Engineer: A leucine on one of the target's helices sits amid the site, with both helix and strand residues of the binder against it. The target is a DUF1653 domain-containing protein from Clostridiaceae, possibly just one domain of it.

Target sequence: MNRRIIPGGLYRHYKNKWYFVIGEARHTETDEVFVSYFPLYGEDPVLYVRPKTMFLEAIDPVNTNGLQKWRFLESDATEIDLKEKVELLHQSQVILHKMGLAIVED

Starting minibinder, 85 residues: DEDLEDIKAAAYLFNRERRRTGRDIRYFTISDNRAYLRNENGEVIKEYRLERIVSIEEEVRFRVRGSDFRAYKEGDVIIGELINQ

Analyst: That leucine is target Leu82. The binder's first helix lies against it, Val86 and Leu89, while the binder's third strand runs past target Glu79 and Lys85. All structures and binding effects here come from computation, not measurement. Each trial edits the reference, the best binder so far.

Engineer: Classify the predicted effect on binding of arginine 20 to lysine with leucine 50 to isoleucine.

Analyst: Greatly decreased. In the reference, Arg20 grazes target Ile6 and Pro7, and Leu50 rests on target Leu82. The variant has no reliable placement, so contacts cannot show which edit is responsible.

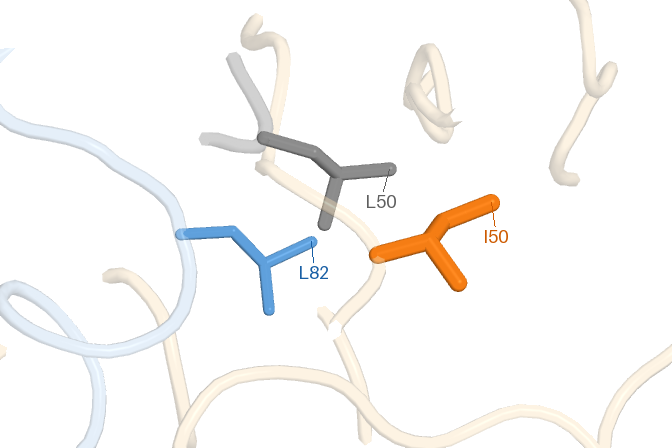
Leucine 50 to isoleucine, overlaid on the reference pose near Leu82, with the old side chain gray, the new one orange and target residues blue. Only one of the repeated predictions is pictured each time, with dashes for its possible hydrogen bonds; a bond that most other predictions lack is treated as absent in the text.

Engineer: Do leucine 13 to proline and arginine 49 to lysine favour or disfavour binding?

Analyst: They strongly disfavour it in the prediction, and no convincing complex forms. Leu13 covers target Leu82 and Val86, while Arg49 touches target Glu79 and makes a backbone hydrogen bond with Leu82. Proline plausibly disrupts the first helix, though the edits are not separated.

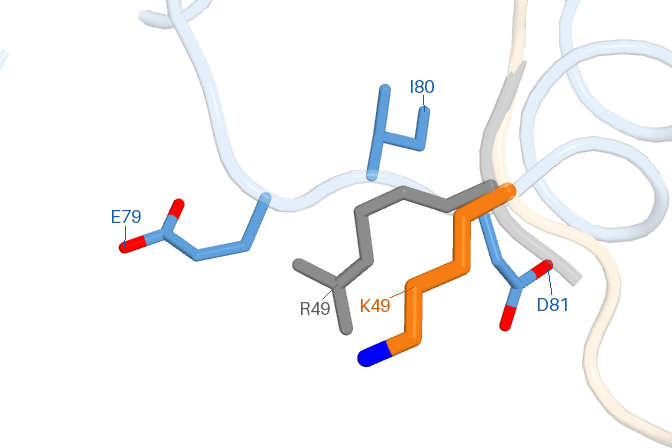
Arginine 49 to lysine, overlaid on the reference pose beside target Glu79, Ile80 and Asp81.

Engineer: Before I order arginine 16 to tyrosine with glutamate 51 to lysine, do they hurt binding?

Analyst: No, they are predicted to help, and this becomes the reference. Tyr16 keeps arginine's hydrogen bond to the target Gly8 backbone and its contact with Leu89. In the binder's loop, Lys51 replaces a repulsion from target Asp81 with salt bridges to Asp81 and Glu84. That charge reversal is a likely contributor, but neither edit is tested alone.

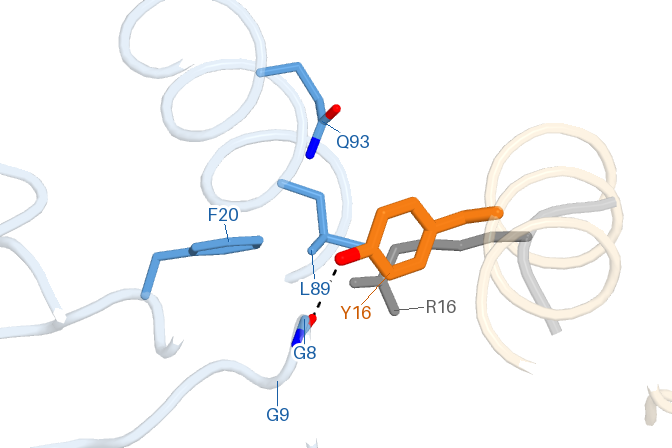
Arginine 16 to tyrosine, near target Gly8, Phe20 and Leu89.

Engineer: How would you classify binding after alanine 9 to lysine and tyrosine 12 to phenylalanine?

Analyst: Sharply decreased, as modelled. Both helix positions keep their contacts, with Lys9 adding target Lys83 and Phe12 adding target His90. Binder Glu5, however, loses its salt bridge to Lys83. A long, charged side chain may fit poorly where alanine sits against target Leu82 and Val86, though the missing hydroxyl could also matter.

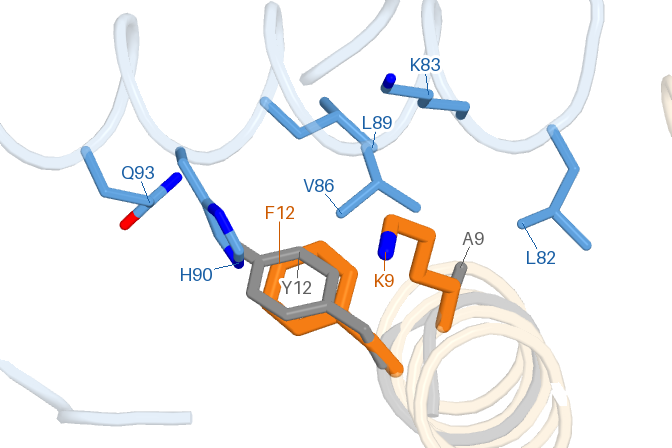
Alanine 9 to lysine and tyrosine 12 to phenylalanine, along target Leu82, Lys83, Val86 and His90.

Engineer: Comment on arginine 20 to isoleucine with alanine 35 to valine.

Analyst: The pair disfavours predicted binding. In this reference, Arg20 hydrogen-bonds to the target Pro7 backbone and lies against Gly8, whereas isoleucine only brushes them. Val35, on the binder's second strand, makes fuller contact with target Leu82, perhaps too little to repay the lost bond.

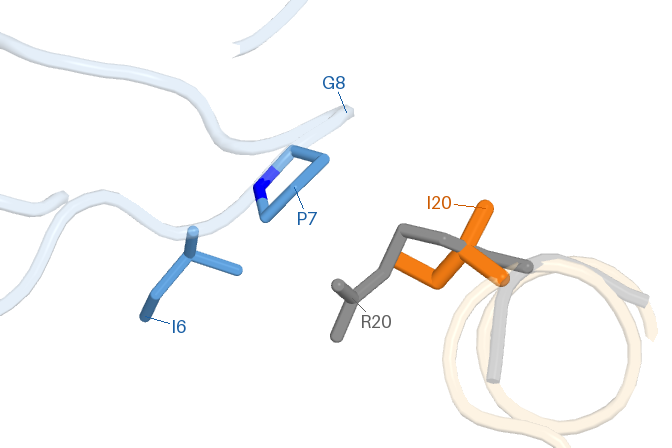
Arginine 20 to isoleucine, beside target Ile6, Pro7 and Gly8.

Engineer: Would tyrosine 16 to phenylalanine with lysine 46 to arginine hurt?

Analyst: Yes, predicted binding suffers badly. Phe16 touches target Leu89 and Gln93 but has no hydroxyl to bond with Gly8. Arg46, like lysine, pairs with target Asp76 and sits near the like-charged Lys85. The lost hydrogen bond is therefore the likelier cause.

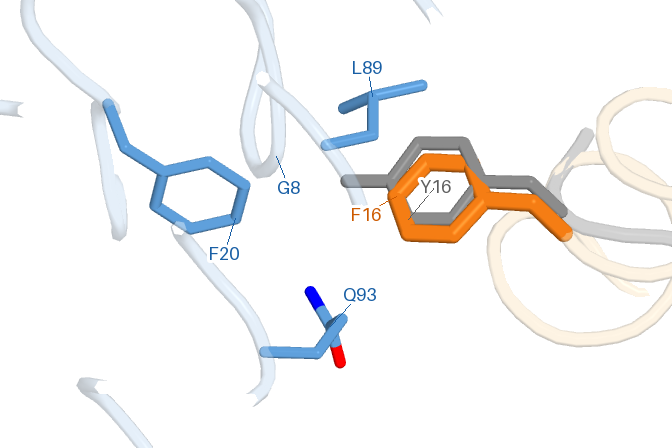
Tyrosine 16 to phenylalanine, among target Gly8, Leu89 and Gln93.

Engineer: Is binding increased, decreased or unchanged by arginine 65 to leucine?

Analyst: Essentially unchanged in the prediction, so the reference stays. Arg65, in a binder loop, has no persistent target contact here, and leucine only skims target Glu105 and Asp106. The position appears peripheral.

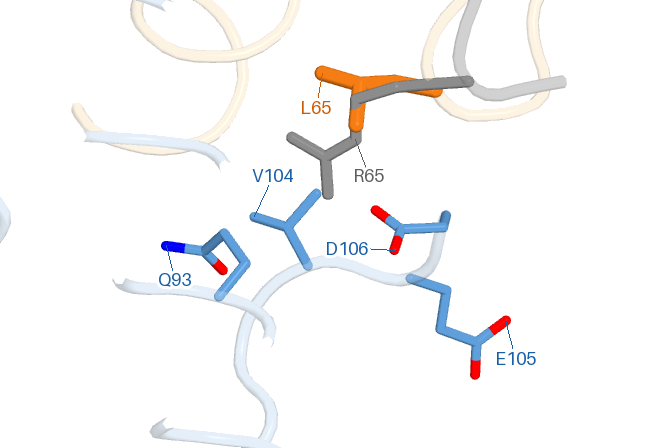
Arginine 65 to leucine, near target Glu105 and Asp106.

Engineer: Which way do tyrosine 16 to histidine and arginine 49 to lysine move binding?

Analyst: They heavily disfavour it, by computation. His16 still meets target Leu89 but loses the Gly8 bond, perhaps because it is shorter, and binder Arg20 loses its Gly8 contact too. Lys49 keeps the hydrogen bonds to the target Thr78 and Leu82 backbones but stops touching Asp81.

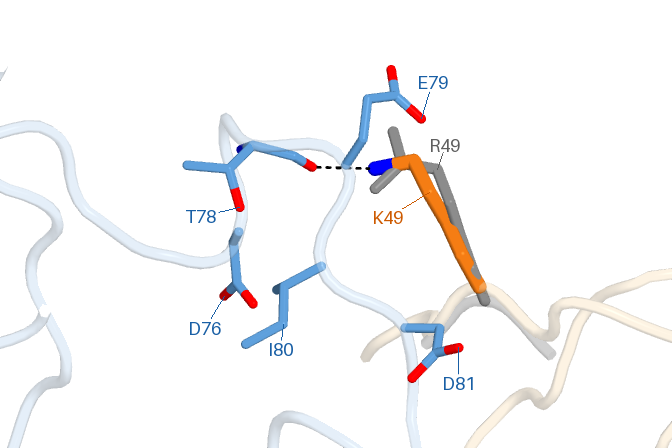
Arginine 49 to lysine, beside target Thr78, Glu79 and Asp81.

Engineer: Before tyrosine 12 to arginine and lysine 51 to asparagine go on the order sheet, is there a cost?

Analyst: Yes, a large predicted one, with no dependable pose. The edits remove an aromatic ring from target Val86 and Leu89, and the charge that pairs with target Asp81 and Glu84. Either loss could matter.

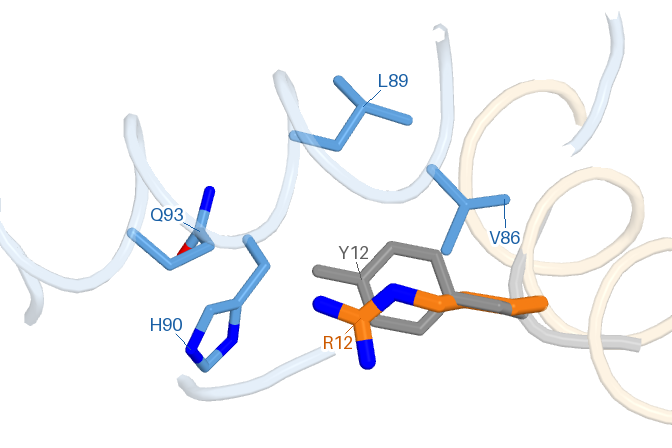
Tyrosine 12 to arginine, near target Val86, Leu89 and His90.

Engineer: Classify tyrosine 16 to serine with arginine 20 to asparagine.

Analyst: Predicted binding is much decreased, and the binder's placement becomes uncertain. The original residues bond to the target backbone at Gly8 and Pro7. Both replacements can donate hydrogen bonds, but are probably too short to reach.

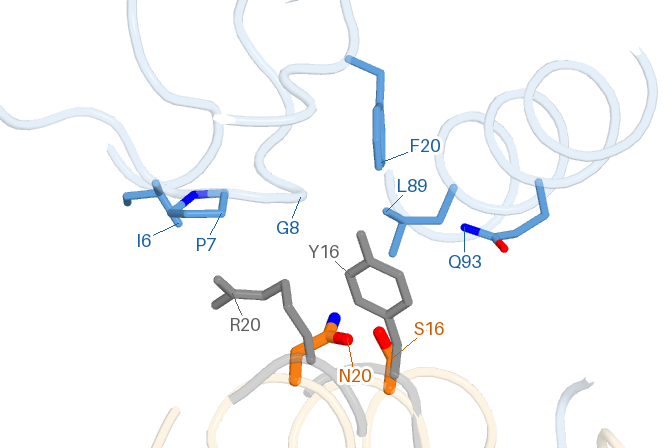
Tyrosine 16 to serine and arginine 20 to asparagine, facing target Pro7, Gly8 and Leu89.

Engineer: Do alanine 9 to glutamate and arginine 19 to tyrosine favour binding or work against it?

Analyst: They work strongly against it in the model. Glu9 pairs with target Lys83 and still touches Val86, but gives up Leu82. Binder Glu5 loses its own bridge to Lys83, and Arg20 its Pro7 bond. Neither residue at 19 has a lasting target contact, so I suspect position 9, where both charges have now accompanied a large drop.

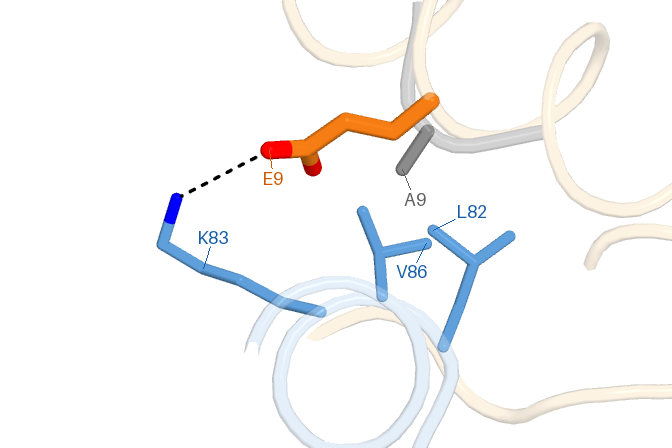
Alanine 9 to glutamate, against target Leu82, Lys83 and Val86.

Engineer: Does binding suffer with leucine 13 to phenylalanine and tyrosine 16 to histidine?

Analyst: Yes, severely in the prediction, which finds no trustworthy arrangement. Phenylalanine may crowd target Leu82 and Val86, where leucine fits. But histidine 16 has already appeared in a much weaker prediction, so I cannot single out position 13.

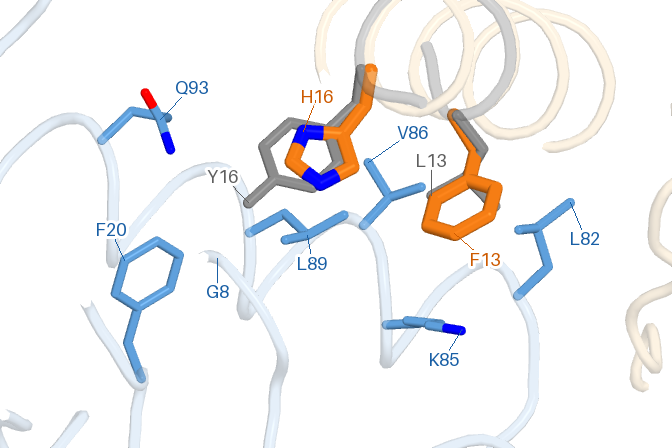
Leucine 13 to phenylalanine and tyrosine 16 to histidine, near target Gly8, Leu82, Val86 and Leu89.

Engineer: How do you classify aspartate 6 to tyrosine?

Analyst: Predicted binding is increased, and the edit is carried forward. Aspartate, early in the first helix, hardly reaches target Leu82 and Lys83. Tyrosine lies against both and against Asp81, to which it also hydrogen-bonds. Binder Lys51 trades its Asp81 salt bridge for a backbone hydrogen bond. This single edit earns the credit, probably by filling unused space with a ring that carries a donor.

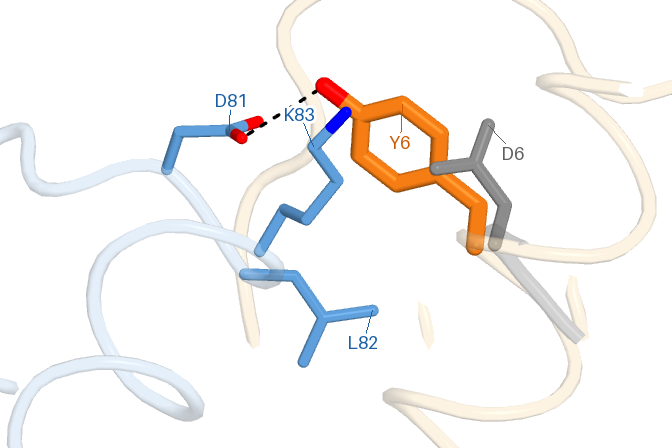
Aspartate 6 to tyrosine, beside target Asp81, Leu82 and Lys83.

Engineer: Does arginine 49 to lysine, on its own, favour or disfavour binding?

Analyst: It does neither in the prediction, and Arg49 stays. Lysine loses the salt bridge to target Glu79 but still touches it, gains hydrogen bonds to the target Asp76 and Thr78 backbones, and keeps the backbone bond with Leu82. This suggests that its earlier partners, proline 13 and histidine 16, caused those drops, although the reference has since changed.

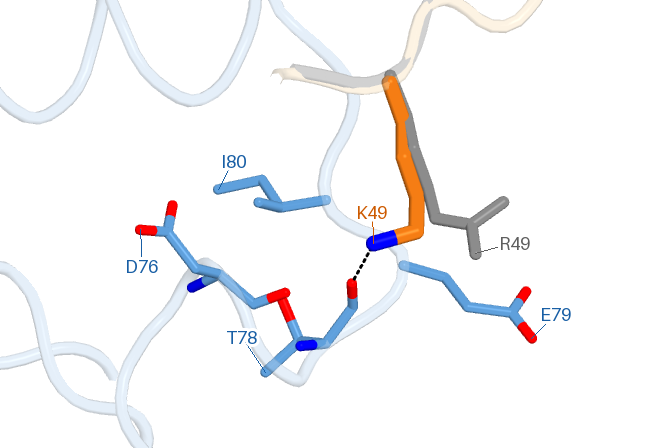
Arginine 49 to lysine, near target Asp76, Thr78 and Glu79.

Engineer: Before I order tyrosine 12 to lysine with lysine 51 to arginine, do they hurt?

Analyst: Yes, modelled binding suffers. Lys12 still touches target Val86, and Arg51 preserves lysine's interactions with target Asp81 and Glu84. The contacts do not explain the decline.

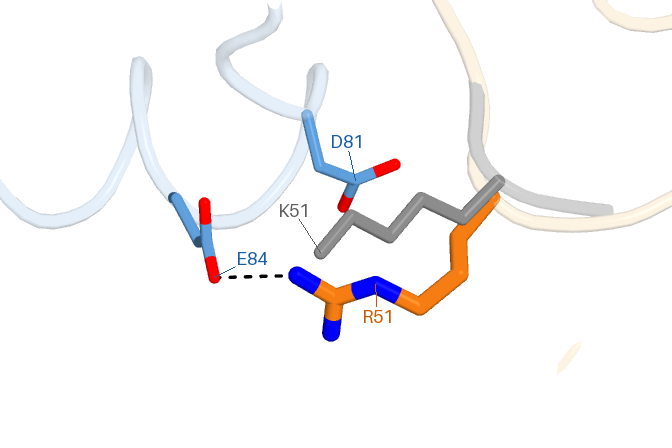
Lysine 51 to arginine, beside target Asp81 and Glu84.

Engineer: Classify glutamate 2 to aspartate with leucine 50 to serine.

Analyst: Computed binding is increased, making this the reference. Asp2 drops a faint contact with target Lys83, and Ser50 only grazes target Asp81 and Leu82. Binder Leu13 gains target Lys85, while Tyr48 leaves Leu82 and Arg19 loses a salt bridge to target Asp106. The contacts offer no clear reason for the gain, and it belongs to the pair.

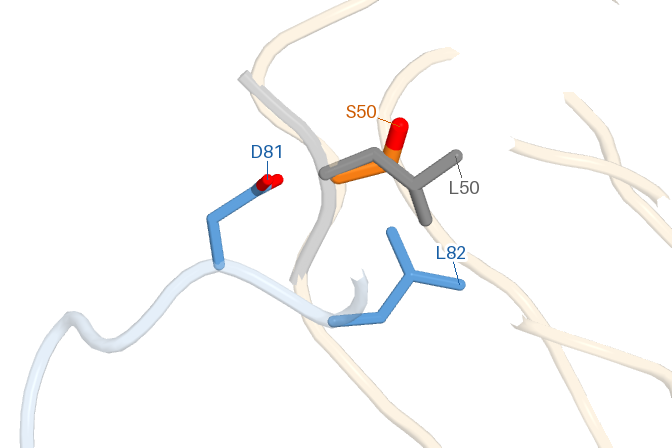
Leucine 50 to serine, next to target Asp81 and Leu82.

Engineer: Comment on whether serine 50 to glutamine favours or disfavours binding.

Analyst: It disfavours predicted binding, so serine stays. Gln50 and binder Tyr48 both regain target Leu82, while Leu13 loses target Lys85, returning toward the arrangement seen with leucine. A small residue at 50 may let the helix settle better.

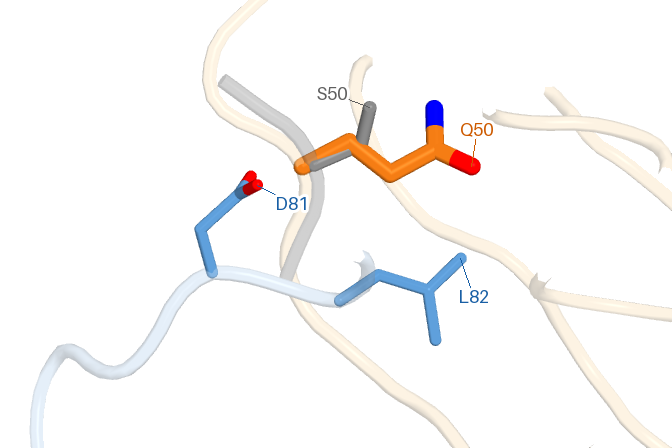
Serine 50 to glutamine, next to target Asp81 and Leu82.

Engineer: Which design comes out best overall?

Analyst: The one carrying Asp2, Tyr6, Tyr16, Ser50 and Lys51. It is predicted to bind far better than the start, with a confidently modelled interface.

Final sequence: DDDLEYIKAAAYLFNYERRRTGRDIRYFTISDNRAYLRNENGEVIKEYRSKRIVSIEEEVRFRVRGSDFRAYKEGDVIIGELINQ

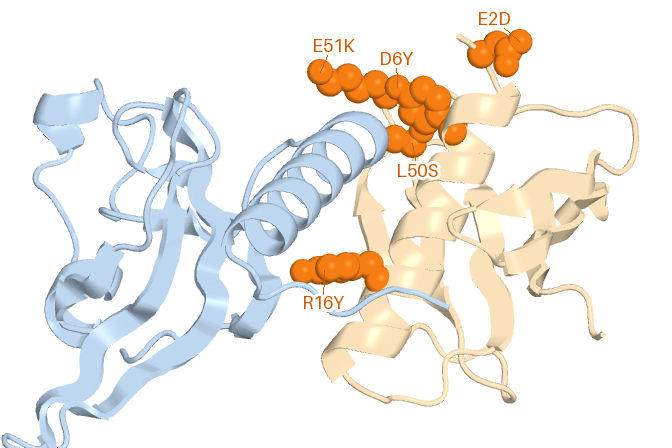
The final complex, with the target pale blue, the binder pale orange and side chains that differ from the start as orange spheres.

Engineer: What does this target want from a binder?

Analyst: The predictions favour a helix that covers target Leu82, Val86 and Leu89 with a small Ala9, an aliphatic Leu13 and an aromatic Tyr12. At one end, Tyr6 adds packing and a hydrogen bond to target Asp81, beside Glu5 pairing with target Lys83. At the other, long donors, Tyr16 and Arg20, reach the target backbone at Gly8 and Pro7.

Along the binder's strand and loop, they favour positive residues at 46, 49 and 51, facing target Asp76, Glu79 and Glu84, with the backbone bond from 49 to Leu82 intact. Lysine or arginine serves at 49, and serine is preferred to glutamine at 50.

They argue against charge at 9, proline within the helix, losing Tyr12, and side chains at 16 or 20 that cannot reach or bond to the backbone, though those warnings all rest on paired edits.